User: The target is a putative pre-16S rRNA nuclease from Phycisphaerae bacterium.

Target sequence: MPRIIAIDYGTKRIGLAVGDAALRIAMPWDVLDARNDPAADAQTVWDHLRRSGDPVETLVVGLPLNMDGTEGPQAQLVRTFGQALAELSSRPVEYVDERLSSFHAEQKFRPPGKSRNQKSRKPNRPLDAVAAAVILDAYFRQE

Starting nanobody, numbered sequentially: QVQLQESGGGLVQAGGSLRLSCAASGNTSSLIVMGWYRQAPGKEREFVAAISTGGYTNYADSVKGRFTISRDNAKNTVYLQMNSLKPEDTAVYYCASLFTDYWGQGTQVTVSS

Modelled complex:
Amino acid sequence: MPRIIAIDYGTKRIGLAVGDAALRIAMPWDVLDARNDPAADAQTVWDHLRRSGDPVETLVVGLPLNMDGTEGPQAQLVRTFGQALAELSSRPVEYVDERLSSFHAEQKFRPPGKSRNQKSRKPNRPLDAVAAAVILDAYFRQE
Amino acid sequence: QVQLQESGGGLVQAGGSLRLSCAASGNTSSLIVMGWYRQAPGKEREFVAAISTGGYTNYADSVKGRFTISRDNAKNTVYLQMNSLKPEDTAVYYCASLFTDYWGQGTQVTVSS
């Protein structure tokens, strides 16, 4: 069955979510460290996806637009990352406007409790994976 | 290369509780998201709950607030705590990996009125 991976790319952390197009389920998956280098970060993500053994059909990347709908420096970094990832993976990369996410959608993907996150070494790690799941949920609504 | 074994099913009265377990063995690195489906007689199999290796959960609306999924990654085991059981929860419950084609054989849960 096809697998859809959503990515919330940031310069310090990369949130990942995984979904099944047939089941239309979006799940927060993992958070990776970023090196503030979109090409190196794309390689890191692709290596992580390959290690899991799951075939990837489509990659979905959140696009952080300014409030007025224009692209700022972060959106340009995201596009550089997405282009590198498309080249590495030979898979479609699609962008989802992150302004479409909402507080209600974030509550749907409840992060693990503090005790479940006691092994995490990085503050806010669960929120990055949740943000990726919100992106993926928005992608499924557009289809 | 992955085997899933459910346990903990049985007969319980309405309002009661059961705890299902699913032990995974073999090459478990591909079990990023594990969960439970159920199938009542004459109905299609339906999603119940799922949990990722990071502890993120998702529940079907029909079980929210009554069922709790949990995971012990060191033991490769997933649990489903089912509280406030209703007769409509009667089904065969299957453990599954959501992004692979690995399924358990199923365990019967019967809730009497």
């Amino acid at each position: 069955m096809p697998r859809i991976i959503a990515i919330d790319y940031g310069t310090k952390r990369i949130g990942l979510a995984v979904g099944d197009a047939a089941l239309r389920i979006a799940m927060p998956w993992d958070v990776l460290d970023a090196r503030n280098d979109p090409a190196a970060d794309a390689q890191t993500v692709w290596d992580h996806l390959r290690r899991s053994g799951d075939p990837v059909e489509t990659l979905v990347v959140g696009l952080p637009l300014n409030m007025d709908g224009t692209e700022g420096p972060q959106a340009q970094l995201v596009r550089t990352f997405g282009q590198a990832l498309a080249e590495l993976s030979s898979r479609p990369v699609e962008y989802v406007d992150e302004r479409l996410s909402s507080f209600h959608a974030e509550q749907k993907f409840r992060p693990p409790g503090k005790s479940r996150n006691q092994k995490s070494r990085k503050p806010n790690r669960p929120l990055d994976a949740v943000a990726a799941a919100v992106i993926l949920d928005a992608y499924f609504r557009q289809e | 290369q992955v085997q899933l074994q459910e346990s903990g099913g049985g007969l319980v009265q309405a309002g009661g509780s059961l705890r299902l377990s699913c032990a995974a063995s073999g090459n478990t690195s591909s079990l990023i998201v594990m969960g439970w489906y159920r199938q009542a007689p004459g109905k299609e199999r339906e999603f119940v709950a799922a949990i990722s290796t990071g502890g993120y959960t998702n529940y079907a609306d029909s079980v929210k607030g009554r069922f709790t999924i949990s995971r012990d990654n060191a033991k490769n085991t997933v649990y489903l705590q089912m509280n406030s059981l209703k007769p409509e929860d009667t089904a065969v419950y299957y453990c599954a990996s959501l992004f692979t084609d690995y399924w358990g054989q199923g365990t019967q849960v019967t809730v009497s009125s």

All structures and binding effects here are computed predictions, not measurements.

I'm planning to introduce A50F+Y56F+F99N into the binder. What happens to binding?

Advisor: Predicted binding decreases sharply. Originally, the binder's Ala50 rests on target Met27, Tyr56 hydrogen-bonds to the backbone of target Pro126 amid several nonpolar residues, and Phe99 lies against target Arg3 and Val18 through Asp20. The variant has no reliable pose, and with three sites changed, no single mutation can be blamed.

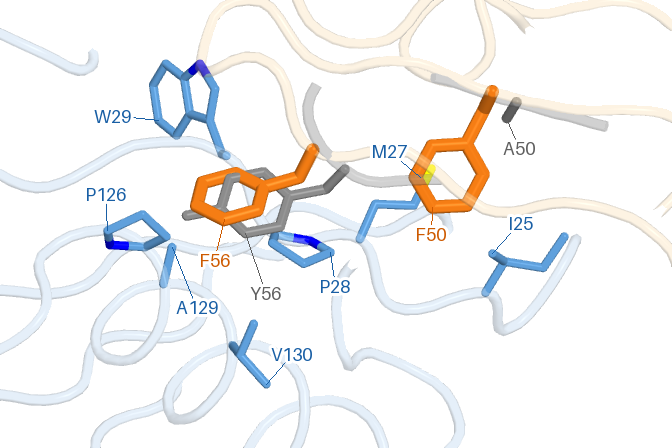
Y56F and A50F near target Met27, Pro28 and Pro126, with old side chains gray, new ones orange and target residues blue. Each close-up shows one of several predicted models, with close polar atoms joined by dashes; the text goes by what most predictions agree on, which may be fewer bonds.

User: Is S29D bad news for binding?

Advisor: No, it is predicted to be neither good nor bad. Ser29 in CDR1 only grazes target Ser52, and aspartate grazes both that residue and target Arg51. The opposite charges probably meet too loosely to matter. The parent sequence stays unchanged.

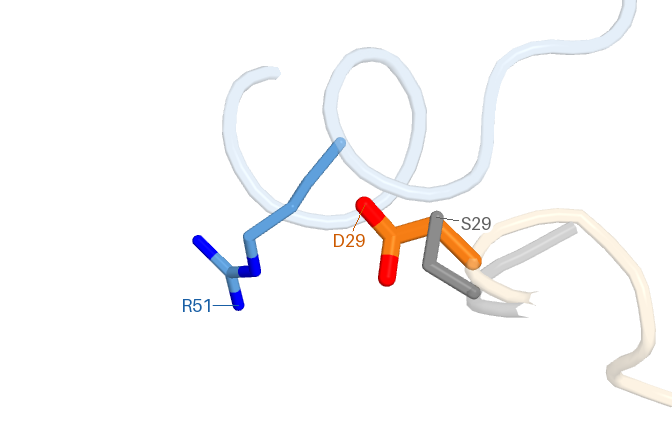
S29D with target Arg51.

User: How would you describe the impact of Y56E?

Advisor: Strongly negative, most likely. In CDR2, Tyr56 sits among the target's Pro28, Pro111, Pro112, Pro126, Ala129 and Val130. Glutamate yields no dependable pose, plausibly because a charge is costly to bury against such a nonpolar patch.

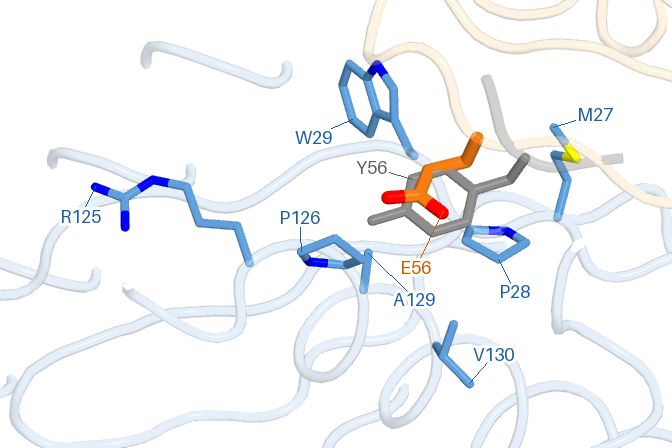
Y56E with target Pro28, Pro126, Ala129 and Val130.

User: Assess whether G54S+N58G+L98Y damages binding.

Advisor: It does; modelled binding suffers. The binder's Gly54 and Leu98 only skim the target, while its Asn58 leans on target Met27. Losing that side chain may hurt, but the variant cannot be placed with confidence and the three effects cannot be separated.

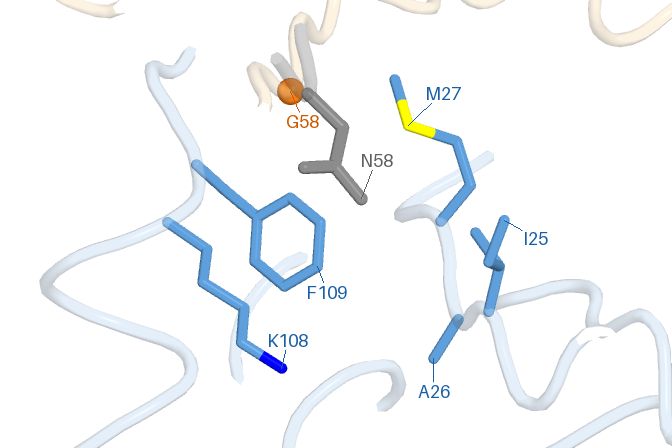
N58G with target Ile25, Ala26 and Met27.

User: Does I32H bring about stronger binding than the parent sequence?

Advisor: Yes, stronger binding is predicted. Ile32 in CDR1 lies against target Trp29, whereas histidine holds no lasting contact. Elsewhere, binder Tyr37 picks up target Leu23. These contacts do not readily explain the gain. His32 joins the parent sequence.

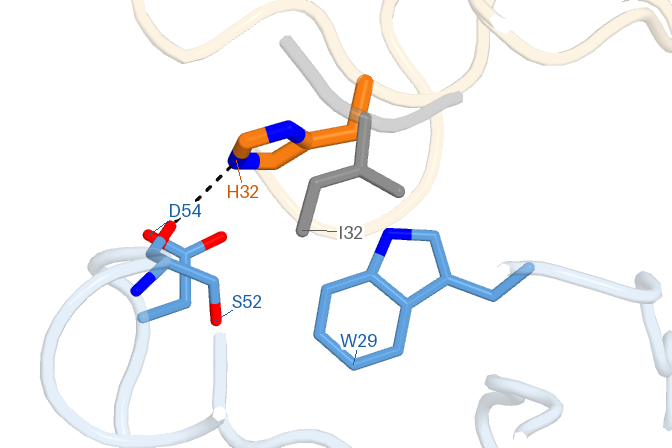
I32H with target Trp29, Ser52 and Asp54.

User: What happens to binding if I introduce S52T+T53S+Y56G?

Advisor: Predicted binding increases, and the binder repositions. Its Ser52 only brushes target Met27 and Pro28 in the parent, but Thr52 nestles against Met27 and Trp29 and hydrogen-bonds to the Pro28 backbone. Binder Ser53 adds a hydrogen bond to target Trp29, where threonine had no stable contact.

Gly56 gives up the tyrosine's extensive contacts, so that ring is dispensable in this combination. Perhaps its removal lets CDR2 settle along the target strand, though no mutation is tested alone. All three carry forward.

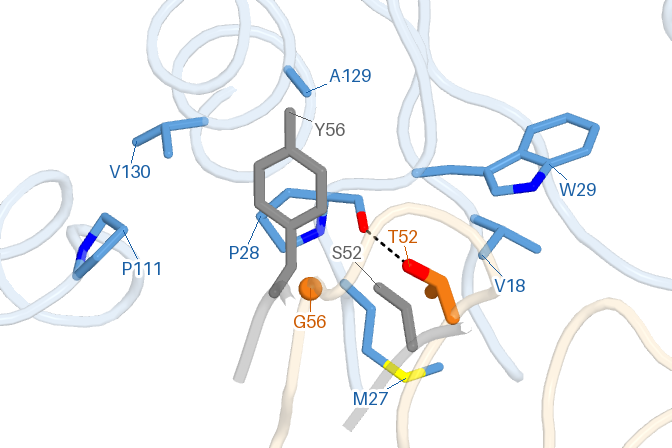
Y56G and S52T with target Met27, Pro28, Trp29 and Val130.

User: Is N58Y bad news for the binder?

Advisor: Yes, very bad news in the predictions. The binder's Asn58 now fits against target Ile25 and Met27 and hydrogen-bonds to the Ala26 backbone. Tyrosine leaves no credible pose, suggesting that this site needs a compact amide able to pair with the edge of the target strand.

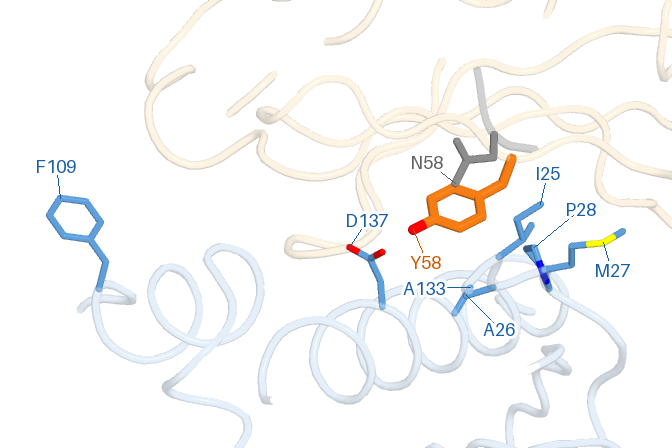
N58Y with target Ile25, Ala26 and Met27.

User: How would you describe the impact of H32I+T52N+G56F?

Advisor: Very negative, most likely. Binder His32 by now touches target Trp29 and Ser52, and isoleucine keeps only Trp29. Binder Asn52 retains the bond to the target's Pro28 backbone but loses threonine's packing. Phe56 reaches target Pro28, Phe109, Pro111, Pro126 and Val130, yet the pose moves and binder Ser53 loses its bond to Trp29. Filling that patch may pull CDR2 out of place, although the cause is not isolated.

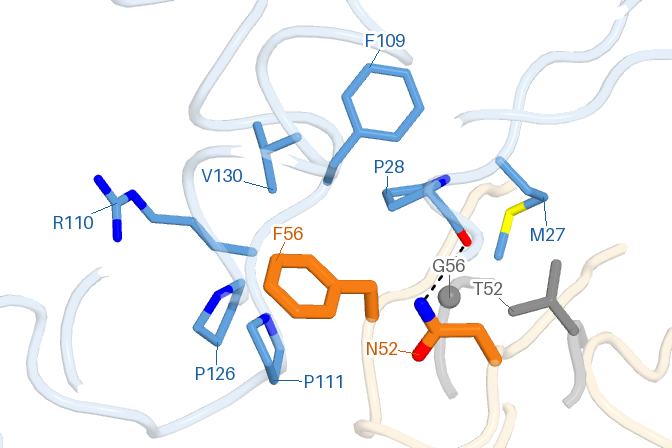
G56F and T52N with target Pro28, Phe109, Pro111 and Pro126.

User: Assess whether H32S+A50I damages binding.

Advisor: It does; computed binding suffers badly, and no trustworthy pose emerges. Serine may be too short to match His32's contacts with target Trp29 and Ser52, while isoleucine may crowd target Met27, where binder Ala50 fits. Either could be responsible.

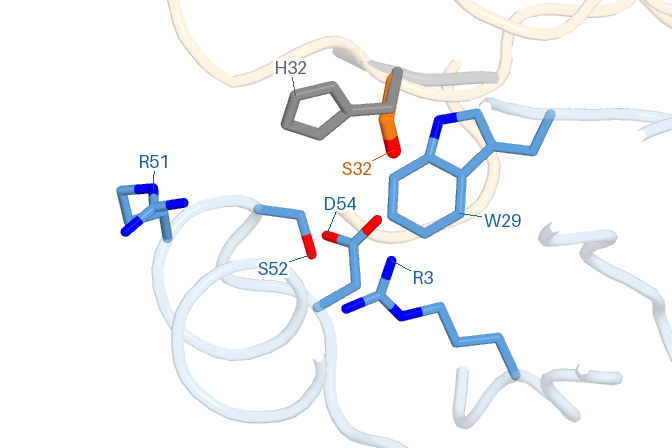
H32S, overlaid on the parent's pose, with target Trp29, Ser52 and Asp54.

User: Does G54E give stronger binding than the parent sequence?

Advisor: No, predicted binding weakens greatly. Gly54 in CDR2 just skims target Trp29, while glutamate brings a negative charge close to target Asp30. The hydrogen bonds from binder Thr52 and Ser53 both disappear. Repulsion is a likely contributor, and the loop may also need glycine's flexibility.

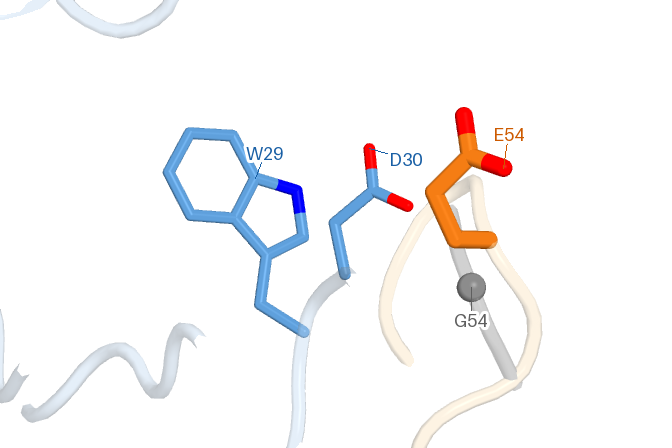
G54E with target Trp29 and Asp30.

User: I'm planning to introduce I51P. What happens?

Advisor: Modelled binding drops steeply, with no settled pose. Binder Ile51 hardly meets target Met27, so lost contact explains little. Proline lacks a backbone NH and probably distorts the strand leading into the CDR2 loop.

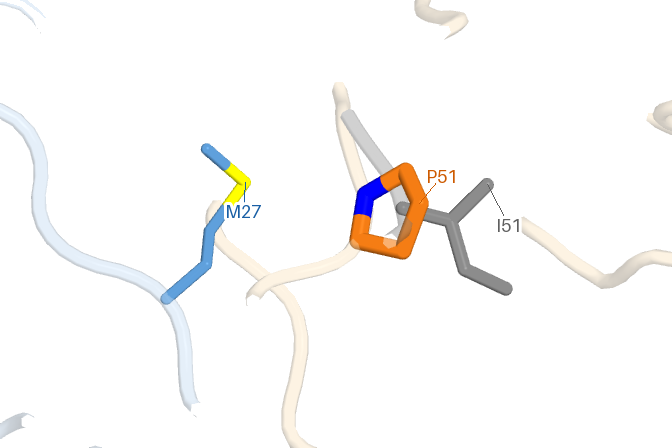
I51P, overlaid on the parent's pose, with target Met27.

User: Is S29F+T52A bad news for binding?

Advisor: No, the prediction is good news. Binder position 29 has no persistent contact as either serine or phenylalanine. Binder Ala52 keeps target Trp29 while giving up threonine's bond to the Pro28 backbone, so that bond is not essential. Meanwhile, binder Leu31 gains target Arg51 and Ser52, and Phe99 trades target Met1 for Pro2. The fit may be better overall, but the credit cannot be divided. Both mutations enter the parent sequence.

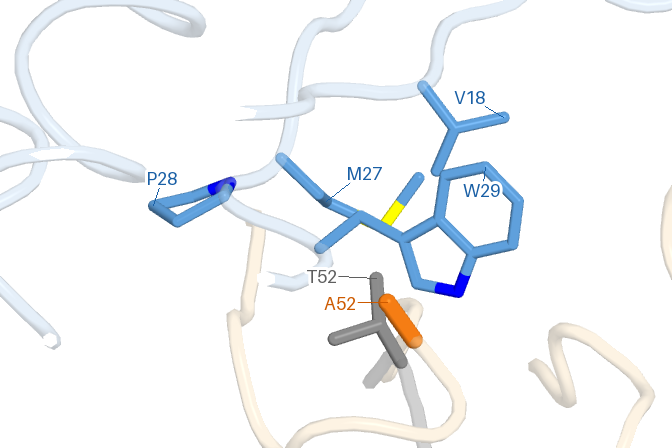
T52A with target Met27, Pro28 and Trp29.

User: How would you describe the impact of N58L+F99I?

Advisor: Severely negative, most likely, with no convincing pose. Leucine resembles Asn58 in size but cannot hydrogen-bond to the target's Ala26 backbone. Isoleucine lacks the flat ring that Phe99 in CDR3 spreads over target Pro2, Arg3, Val18, Gly19, Asp20 and Asp54. Either loss could account for the result.

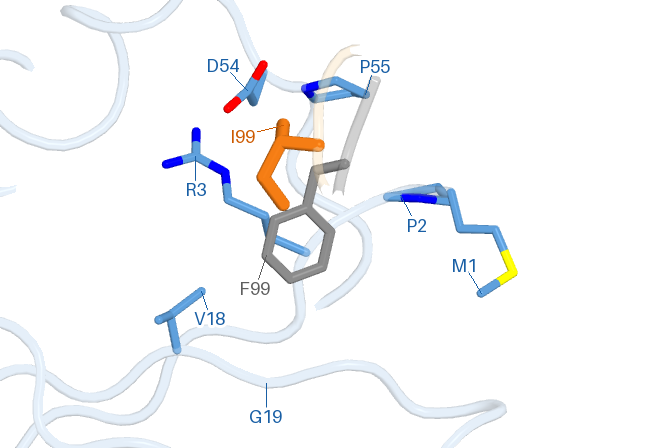
F99I, overlaid on the parent's pose, with target Arg3, Val18, Gly19 and Asp54.

User: Assess whether A52L damages binding.

Advisor: It does; predicted binding suffers heavily. The binder's Ala52 tucks against target Trp29, and leucine gives no reliable pose. Since serine, threonine and alanine are all accommodated here, the space is probably too tight for a longer side chain.

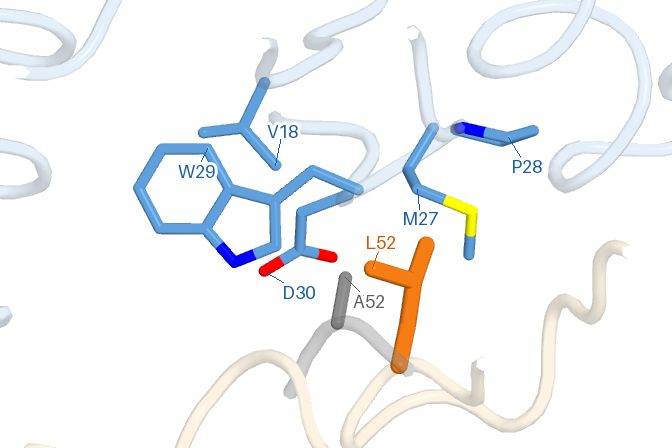
A52L with target Met27, Pro28 and Trp29.

User: Does S53P bring about stronger binding than the parent sequence?

Advisor: Yes, binding is expected to strengthen. Binder Ser53 hydrogen-bonds to target Trp29, whereas proline rests its ring against it. Proline often pairs well with aromatic side chains, and it may also stiffen the CDR2 turn in a useful shape. Pro53 is kept.

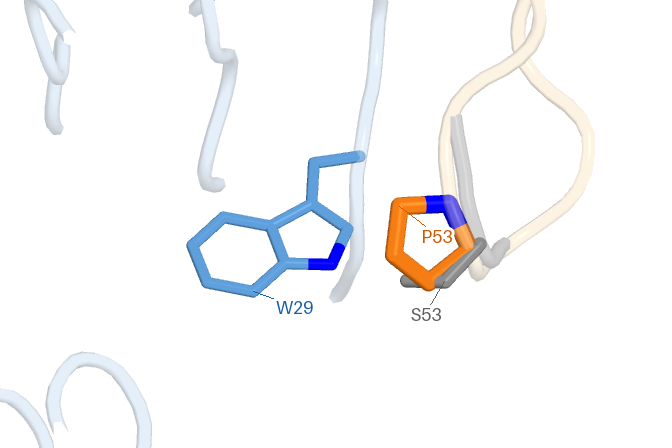
S53P with target Trp29.

User: What happens to binding with L31I?

Advisor: Computed binding decreases. Leu31 in CDR1 touches target Arg51 and Ser52, but isoleucine retains only Ser52. The two side chains are equally large, so branching closer to the backbone presumably gives the wrong shape to reach the arginine.

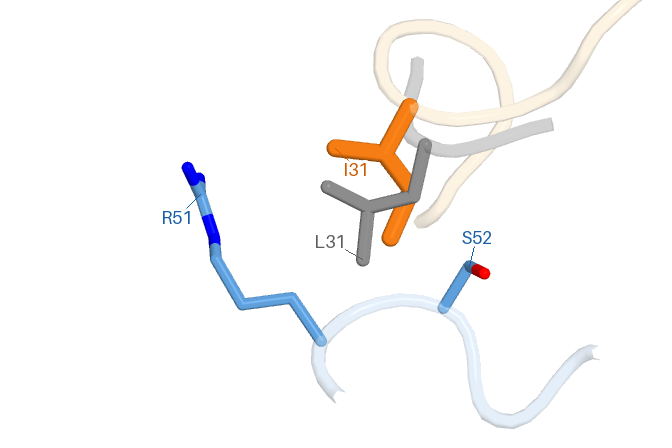
L31I with target Arg51 and Ser52.

User: Is F99N+T100S bad news for the binder?

Advisor: Yes, it is predicted to be very bad news. Binder Asn99 leaves the surface that phenylalanine covers and moves to target Trp29, while Ser100 closes on target Asp54, which threonine only brushes. The binder shifts, its Leu31 losing target Arg51 and its His32 losing a hydrogen bond to target Asp54. The missing ring is the likelier cause, though it is not isolated.

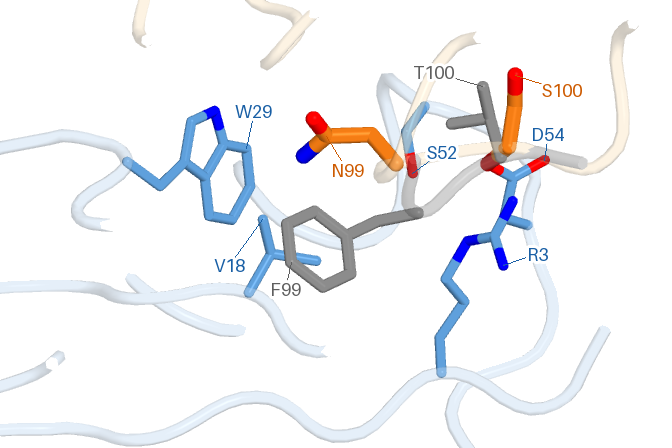
F99N and T100S with target Arg3, Trp29 and Asp54, the parent overlaid on the variant's pose.

User: How would you describe the impact of G54M+F99Q?

Advisor: Strongly negative, most likely. Binder Met54 reaches target Asp30 and Pro126, which glycine does not. Gln99 touches target Val18 and Trp29 and makes hydrogen bonds involving backbone atoms with target Arg3, Ser52 and Asp54. However, the pose changes and the same CDR1 contacts are lost as in the previous step. New polar bonds apparently fail to replace the ring's fit, though Met54 may share the blame.

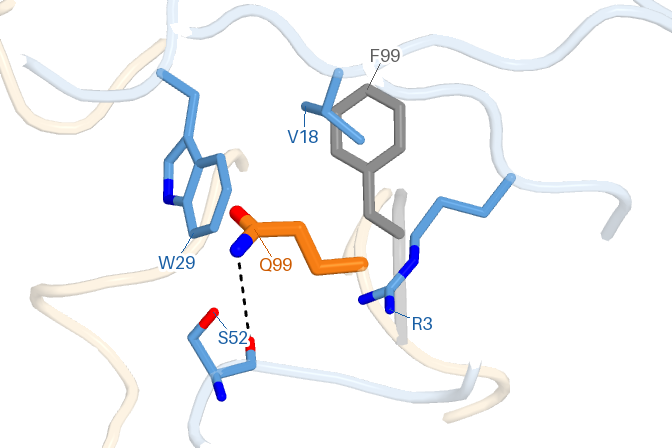
F99Q with target Arg3, Val18, Trp29 and Ser52, the parent overlaid on the variant's pose.

User: Which design is best overall?

Advisor: The one carrying S29F+I32H+S52A+T53P+Y56G relative to the start. It has a confidently modelled interface and far better predicted binding.

Its sequence is: QVQLQESGGGLVQAGGSLRLSCAASGNTFSLHVMGWYRQAPGKEREFVAAIAPGGGTNYADSVKGRFTISRDNAKNTVYLQMNSLKPEDTAVYYCASLFTDYWGQGTQVTVSS

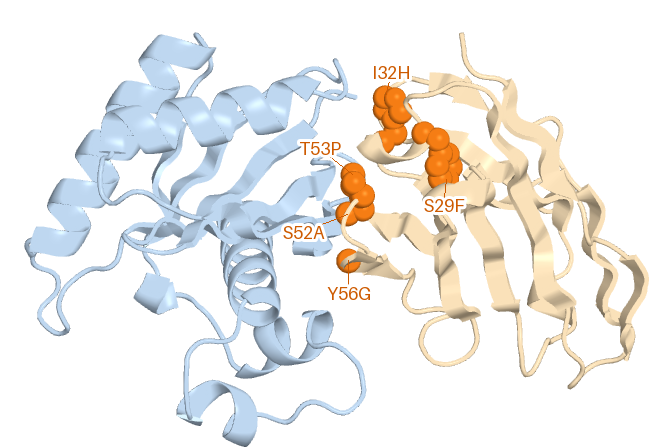
The final complex, with the target pale blue, the binder pale orange and side chains that differ from the start as orange spheres.

User: What does this target want from a binder?

Advisor: The predictions favor a close fit along the target's strand from Ile25 to Trp29. On the binder, that means small residues at 50 and 52 against target Met27 and Trp29, proline at 53 on Trp29, and asparagine at 58 bonded to the Ala26 backbone. Binder Val33 and Phe47 add nonpolar contacts with target Val18, Met27, Leu23 and Ile25.

They also favor binder Phe99 over target Arg3 and Val18 through Asp20, although every replacement comes with other mutations. In CDR1, Leu31 suits target Arg51 and Ser52, and His32 offers a hydrogen bond to target Asp54.

The predictions argue against glutamate at binder positions 54 and 56, leucine at 52, tyrosine at 58, isoleucine at 31 and proline at 51. More contact is not automatically better: the favored design has glycine at both 54 and 56, and relies on compact CDR2 side chains lying close to the target strand.